User: A phenylalanine on one of the target's strands sits at the middle of this site. The target is a leucine-rich repeat domain-containing protein from Aphanizomenonaceae, possibly just one domain of it, and the binder is a nanobody.

Target: MKLSVVATTIFTLTLGFYTPKVTAAPIKTPKTFTEWCQQKASLPQETRRTVEALLNVAETQNCSQANQTLTNLTFLDLGGNKISDIKPLSNLTKLTTLYLG

Starting nanobody: EVQLQASGGGLVQAGGSLRLSCAASGRTSSIKIMAWFRQAPGKEREFVTAILLDSGFTSYTDSVKGRFTISRDNAKNTVYLEMNSLKPEDTAVYYCATPSRGFRAFSGTDDGKQYWGQGTQVTVSS

Backbone model:
């Protein structure tokens, strides 16, 4: 699978480095979006922002339903969400294009 | 409700060109992104290209980069697909699509979260 990311969106990803703090480490290393989502409260701010953006894309707050929707995607636009951590997308193997603008 | 109409398909020889159109009608103000997909006989529908209508950002699958160009005319609620240097492997029914309800993502299958136009057949002979 190939994942395409626009260069201008990569520039936006660096902004999150200036405000580190105040999240507990995840209890276990998540491997699926469901697991990232279930641990949302314990994630670093930049990681939690990504999970919340993905829940919004899936139009649900249910982690399992969101995972179902997200794993079928081939194109995803997360522009306008100040995304700097894309680890929560790691199990979205059908995704060929990700726009972060 | 949004309605999409794809047109402009036909038969061309390898190396030839075609221009497809996708006209949108209905609640077009909610459309943020338009995409082209294609489905060859016996294969799954696959992503070809998309354009973000507000920014003009475009994305292409690798096999069409440099040969296909997506463009928009927001005043006419229409997107175009200029296809050059066509190959027999480009033979497919081409569909345009937009996400429903402002959804900012596409799946590769009809899962009820996208509006699809009727397809237009493109046939490239060797």
């Amino acid at each position: 699978m190939k994942l395409s990311v626009v260069a201008t969106t990569i520039f936006t990803l660096t902004l999150g480095f200036y405000t580190p703090k105040v999240t507990a480490a995840p209890i276990k290393t998540p491997k699926t979006f469901t697991e990232w989502c279930q641990q949302k409260a314990s994630l670093p701010q930049e990681t939690r922002r990504t999970v919340e953006a993905l829940l919004n894309v899936a139009e649900t707050q249910n982690c399992s339903q969101a995972n179902q929707t997200l794993t079928n995607l081939t194109f995803l636009d997360l522009g306008g969400n100040k995304i700097s951590d894309i680890k929560p997308l790691s199990n979205l193997t059908k995704l060929t294009t990700l726009y972060l603008g | 409700e949004v309605q999409l109409q794809a047109s402009g398909g036909g038969l061309v020889q390898a190396g030839g060109s075609l221009r497809l159109s996708c006209a949108a009608s209905g609640r077009t103000s909610s459309i943020k992104i338009m995409a082209w997909f294609r489905q060859a006989p016996g294969k799954e529908r696959e992503f070809v290209t998309a354009i973000l209508l507000d920014s003009g950002f475009t994305s292409y699958t690798d096999s069409v980069k440099g040969r296909f160009t997506i463009s928009r005319d927001n005043a006419k609620n229409t997107v175009y697909l200029e296809m050059n240097s066509l190959k027999p492997e480009d033979t497919a029914v081409y569909y345009c699509a937009t996400p429903s309800r402002g959804f900012r993502a596409f799946s590769g299958t009809d899962d009820g979260k996208q509006y699809w136009g009727q397809g237009t057949q493109v046939t490239v002979s060797s």

How do they meet?

Model: That phenylalanine is F75, numbering each chain sequentially. The binder surrounds it with I33, F47, A50 and F106, while its CDR3 loop makes backbone hydrogen bonds to the target's T74, F75 and D77. All structures and effects on binding here come from computation, not experiment. Each substitution is made in the binder and compared with the baseline, the best design so far.

User: What does S107L do? This CDR3 serine rests against the target's N72.

Model: It ranks worse and is dropped. The prediction gives no reliable pose, so any reason is tentative, but a branched, nonpolar leucine may suit this polar spot poorly.

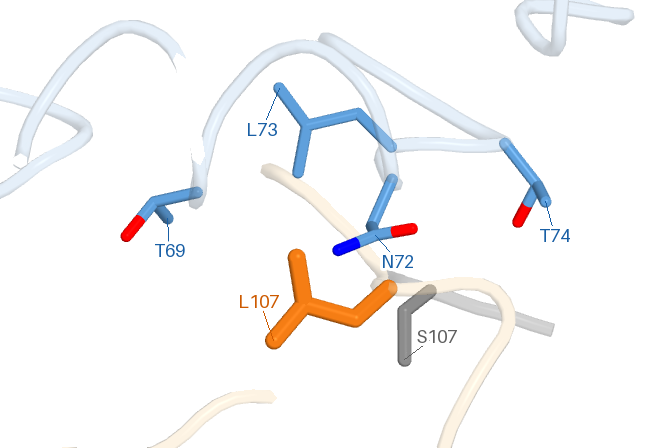
Close-up of S107L near the target's N72, L73 and T74, with the old side chain gray, the new one orange and target residues blue. Throughout, dashed lines are the polar contacts of just the one model drawn; the discussion ignores those that don't recur across predictions.

User: And G108N, where the CDR3 glycine only grazes the target's N72 and T74?

Model: It is predicted to be neutral, so glycine stays. The asparagine lies against T74, apparently finding room but little to gain.

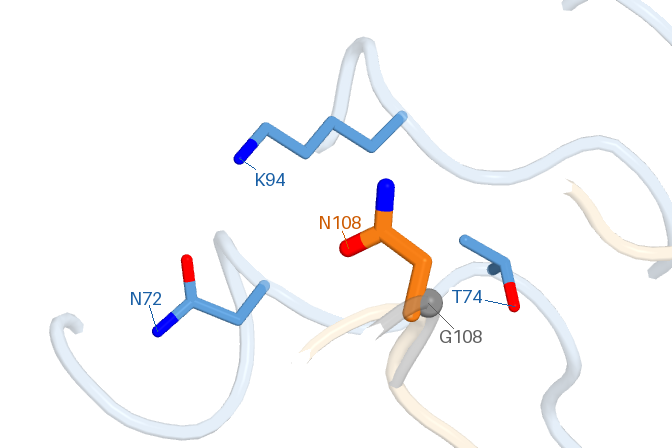
G108N beside the target's N72, T74 and K94.

User: F106 in CDR3 leans on the target's F75 and pairs its backbone with T74 and F75. What about F106I?

Model: This comes out ahead in the prediction and becomes the baseline. Isoleucine keeps those contacts and adds a backbone hydrogen bond to T74. The binder's F47, F57 and S59 also gain contacts with the target's T96, T97 and F75, respectively. A smaller, beta-branched side chain may suit the strand-like pairing and let its neighbors settle closer.

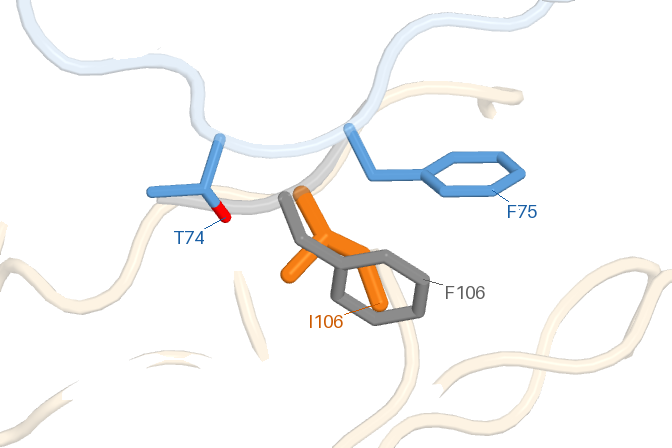
F106I with the target's T74 and F75.

User: How does T109S fare? The CDR3 threonine touches the target's N72.

Model: The ranking hardly moves, and threonine is kept. Serine still touches N72, so the methyl group seems dispensable, although the binder's F47 loses contact with the target's T96.

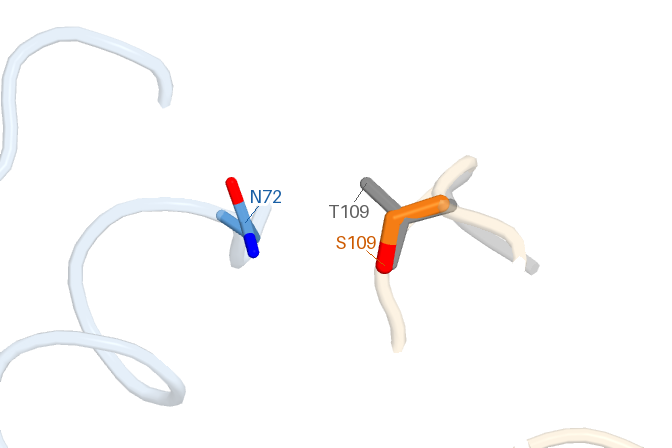
T109S next to the target's N72.

User: In CDR1, I33 sits against the target's F75. What happens with I33R?

Model: It is predicted to be strongly deleterious and is discarded. No dependable pose emerges. A long, charged side chain probably disrupts the nonpolar lining around F75.

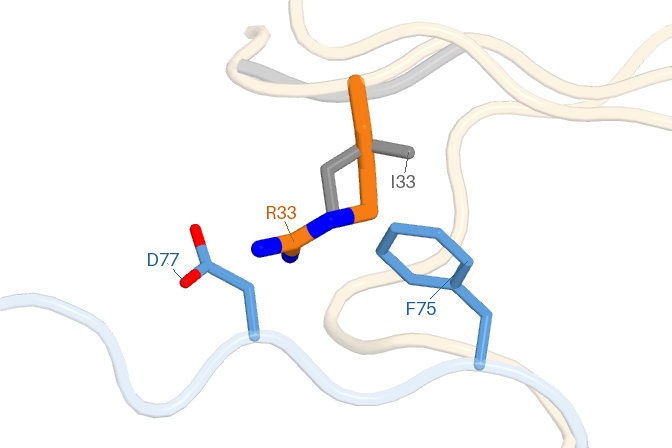
I33R overlaid on the baseline's pose, with the target's F75 and D77.

User: What about A105V with S107R? In CDR3, the alanine nestles against the target's L73 and L76, and the serine against N72 and L73.

Model: The pair ranks far worse, and neither is kept. The model cannot place this binder with confidence. Valine may crowd the leucines, or arginine may fit badly near N72, but this step cannot tell them apart.

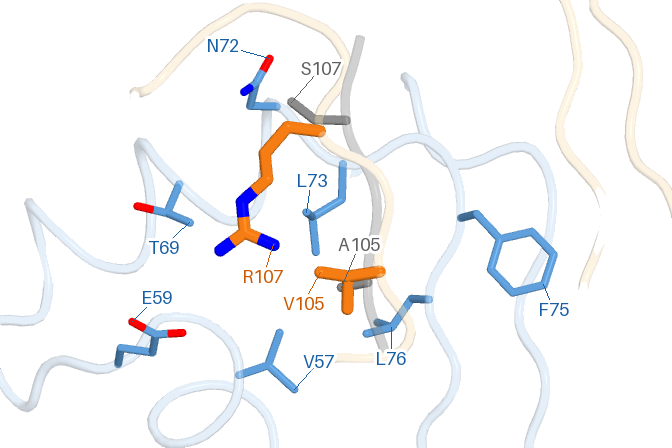
A105V and S107R among the target's V57, N72, L73 and L76.

User: S59 in CDR2 touches the target's F75 and T97, and hydrogen-bonds to T97. What does S59G give?

Model: A design that is superior by the score, and the new baseline. Glycine gives up the hydrogen bond and only brushes both residues, so the contacts don't explain the gain. Extra room or backbone freedom may be worth more than that bond.

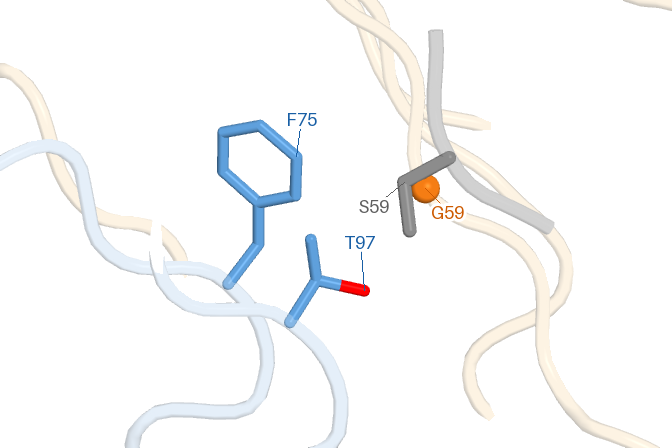
S59G facing the target's F75 and T97.

User: And T109S on this baseline, where threonine still meets the target's N72?

Model: Again the predicted effect is neutral, and T109 stays. Serine only skims N72, which suggests that this side-chain contact contributes little.

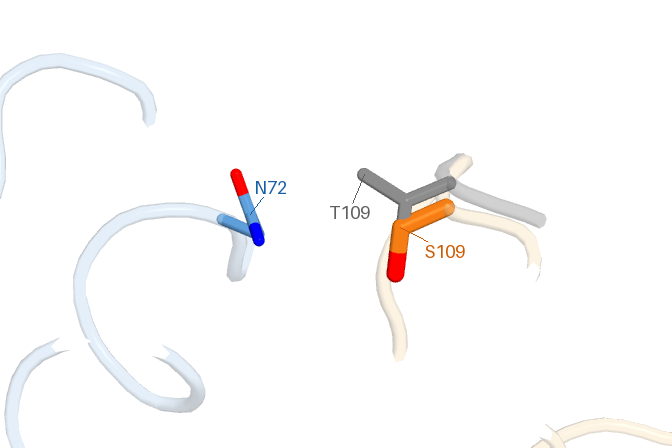
T109S and the target's N72.

User: Next is F57Y with R104F. F57 in CDR2 covers the target's F75, T97 and Y99. R104 in CDR3 lies against the target's D77, with a salt bridge and a backbone hydrogen bond to it.

Model: This variant comes out far behind in the prediction and is set aside. Its pose is uncertain. Phenylalanine cannot form the salt bridge, a plausible cause, though tyrosine's added hydroxyl could also be responsible.

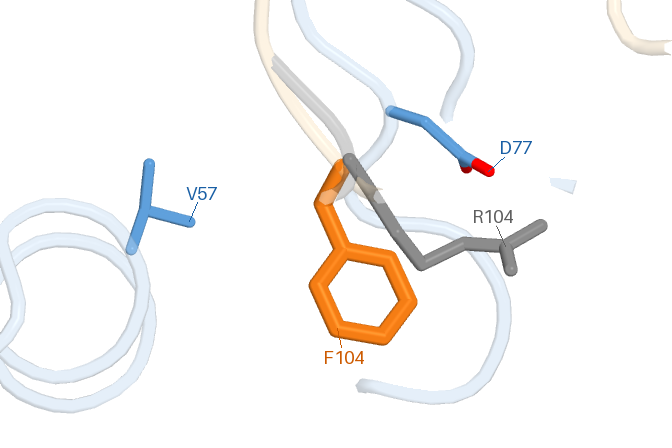
R104F with the target's V57 and D77.

User: What of R104I with S107R? These replace the partner of the target's D77 and the serine touching its N72 and L73.

Model: They rank much worse, leaving the baseline as it is. No convincing complex is modelled. An arginine at 107 evidently does not make up for the one removed from 104, and it may do harm of its own.

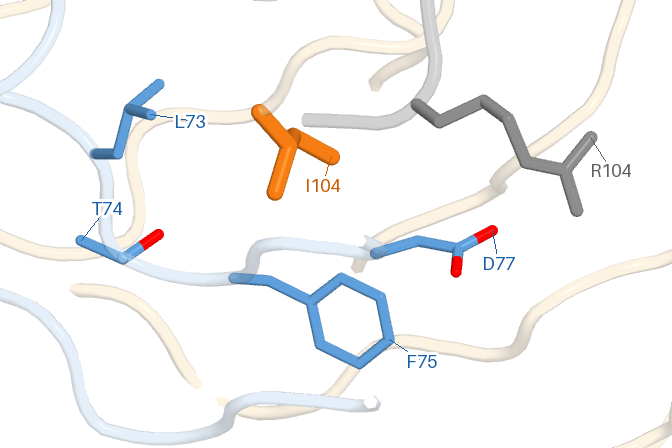
R104I overlaid on the baseline's pose, with the target's T74, F75 and D77.

User: And G102R with S107Q? The CDR3 glycine has no consistent contact with the target, while the serine touches its N72 and L73.

Model: Together they are predicted to be beneficial, and both enter the baseline. R102 makes no lasting contact either, and Q107 only brushes N72, L73 and T74. The binder's G108 and T109, however, gain backbone hydrogen bonds to N72, and its F103 reaches L73. Packing is lost between the binder's F103, T109 and K113 and the target's E59, N72 and T69, respectively. The loop seems to settle differently, though neither substitution can be credited alone.

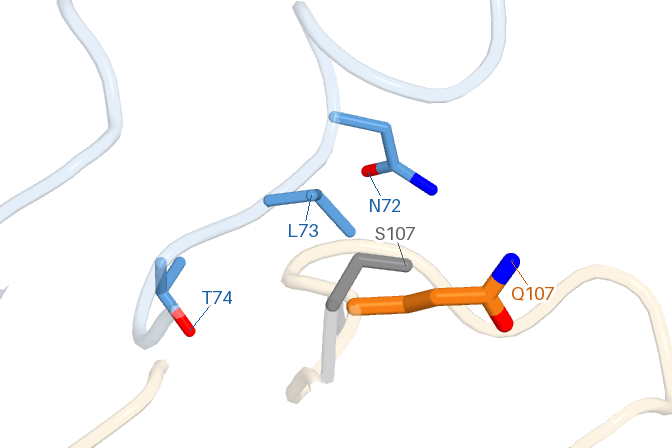
S107Q alongside the target's N72, L73 and T74.

User: S55 in CDR2 just reaches the target's Y99. What does S55V change?

Model: It ranks about level, so serine remains. Valine makes fuller contact with Y99, but this spot may be too peripheral to matter.

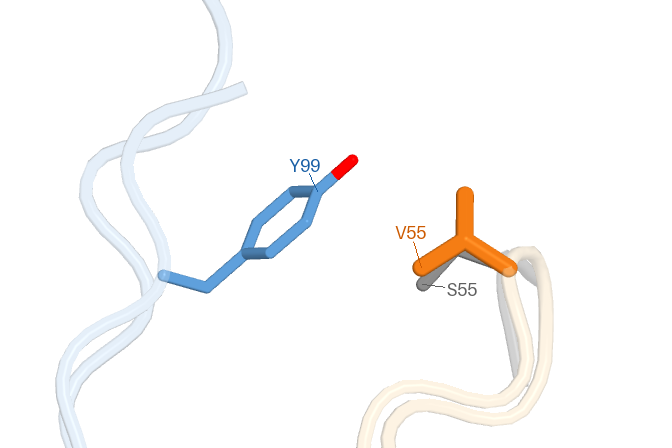
S55V near the target's Y99.

User: What about I106F? The isoleucine rests on the target's F75 and hydrogen-bonds through its backbone to T74 and F75.

Model: The reversal is far inferior by the score, and I106 stays. Phenylalanine keeps all those contacts, but the binder's F103 leaves the target's L73, and T109 loses its hydrogen bond to N72. The ring's bulk probably shifts the surrounding loop, which fits the earlier preference for isoleucine.

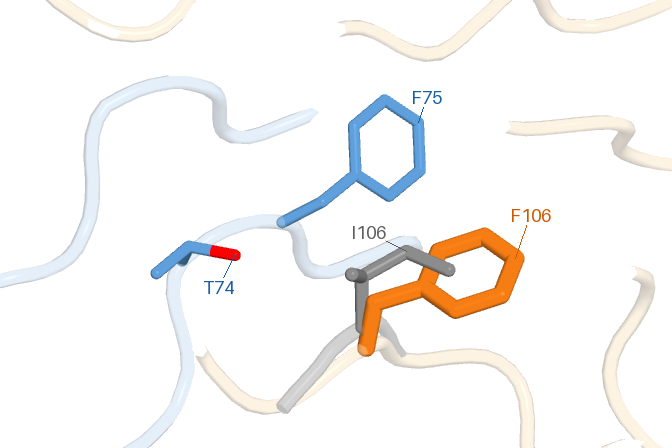
I106F against the target's T74 and F75.

User: And S55V with T109S? S55 grazes the target's Y99, and T109 has a backbone hydrogen bond to its N72.

Model: The combination is neutral in the prediction and is not adopted. Valine again meets Y99, and serine preserves the bond to N72, as expected if that bond depends on the main chain.

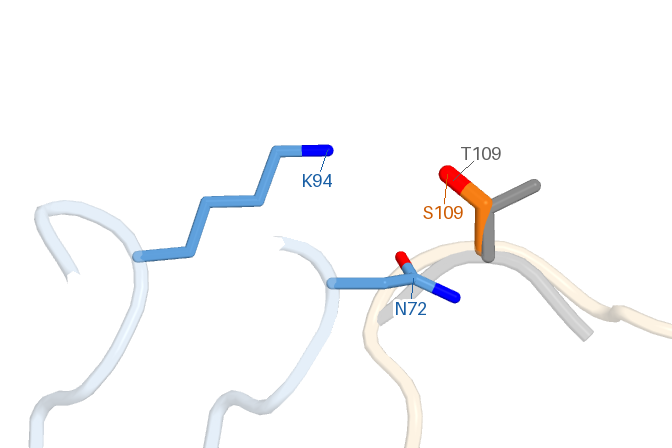
T109S with the target's N72 and K94.

User: How about R104K with I106V? The arginine holds the target's D77, and the isoleucine holds its T74 and F75.

Model: They are predicted to be strongly deleterious, so both are dropped. Although the substitutions are conservative, no trustworthy pose results. Lysine may not reproduce arginine's reach and geometry, or valine may cover too little of F75.

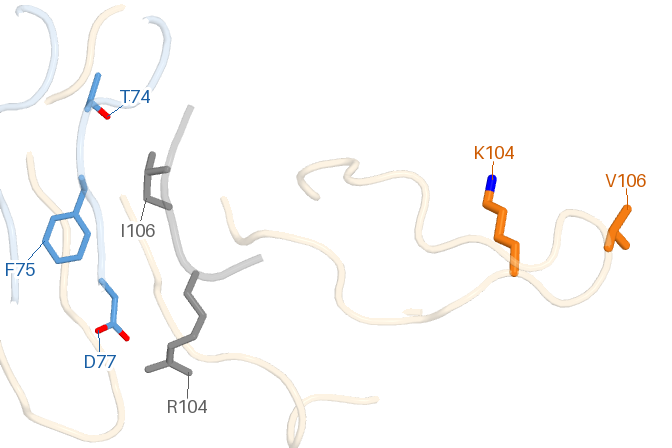
R104K and I106V overlaid on the baseline's pose, with the target's T74, F75 and D77.

User: And L52R with I106L? L52 in CDR2 touches the target's F75, D77 and Y99, while I106 pairs with its T74 and F75.

Model: This step falls far behind in the prediction, and the baseline stands. R52 forms a salt bridge with D77 and hydrogen-bonds to Y99, which it still touches, but it leaves F75. L106 keeps isoleucine's contacts, and Q107 presses closer to L73. Meanwhile, the binder's F57 and F103 lose the target's T97 and L73, and G108 loses its backbone bond to N72. The new polar contacts apparently do not repay the disturbed fit, though either substitution could be the cause.

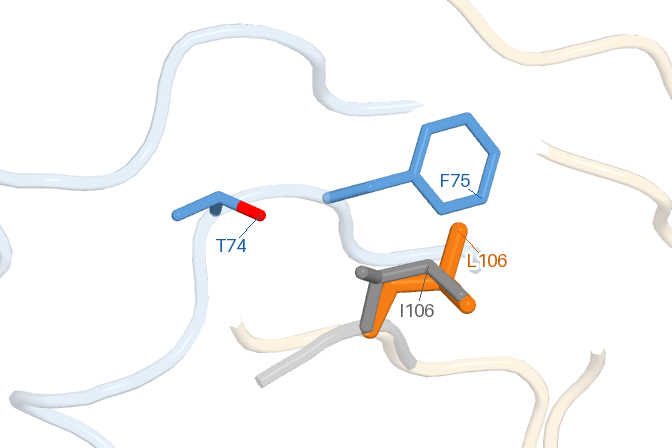
I106L beside the target's T74 and F75.

User: Which design is best overall?

Model: The one carrying S59G, G102R, F106I and S107Q. It ranks far better than the start, and its interface is predicted with confidence.

Final nanobody: EVQLQASGGGLVQAGGSLRLSCAASGRTSSIKIMAWFRQAPGKEREFVTAILLDSGFTGYTDSVKGRFTISRDNAKNTVYLEMNSLKPEDTAVYYCATPSRRFRAIQGTDDGKQYWGQGTQVTVSS

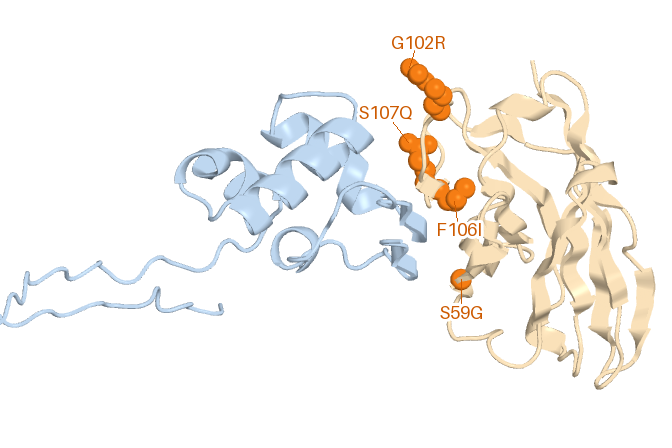
The whole final complex, with the target pale blue, the binder pale orange and the side chains that differ from the start as orange spheres.

User: What does this target want from a binder?

Model: The predictions favor a nonpolar cradle for the target's F75, built from the binder's I33, F47, A50, L52 and I106, with glycine rather than serine nearby at 59. Isoleucine at 106 is the best-supported choice, outranking phenylalanine in both directions.

They also favor a CDR3 whose backbone bonds to the target's N72, T74, F75 and D77. In the best model, R104 supplies the salt bridge to D77, and the small A105 fits against the target's L73 and L76. The aromatic F103 covers the target's V57, T69 and L73, and the binder's F57 covers T97 and Y99. Glutamine at 107 is favored in company with R102, while the substitutions tried at 55, 108 and 109 make little difference.

The predictions argue against arginine at 33, phenylalanine at 106 and leucine at 107. Replacing R104, placing arginine at 52 or 107, and enlarging A105 also look risky, though each is tested only alongside another substitution. Overall, preserving the fit around F75 and the backbone pairing appears to matter more than adding side-chain contacts.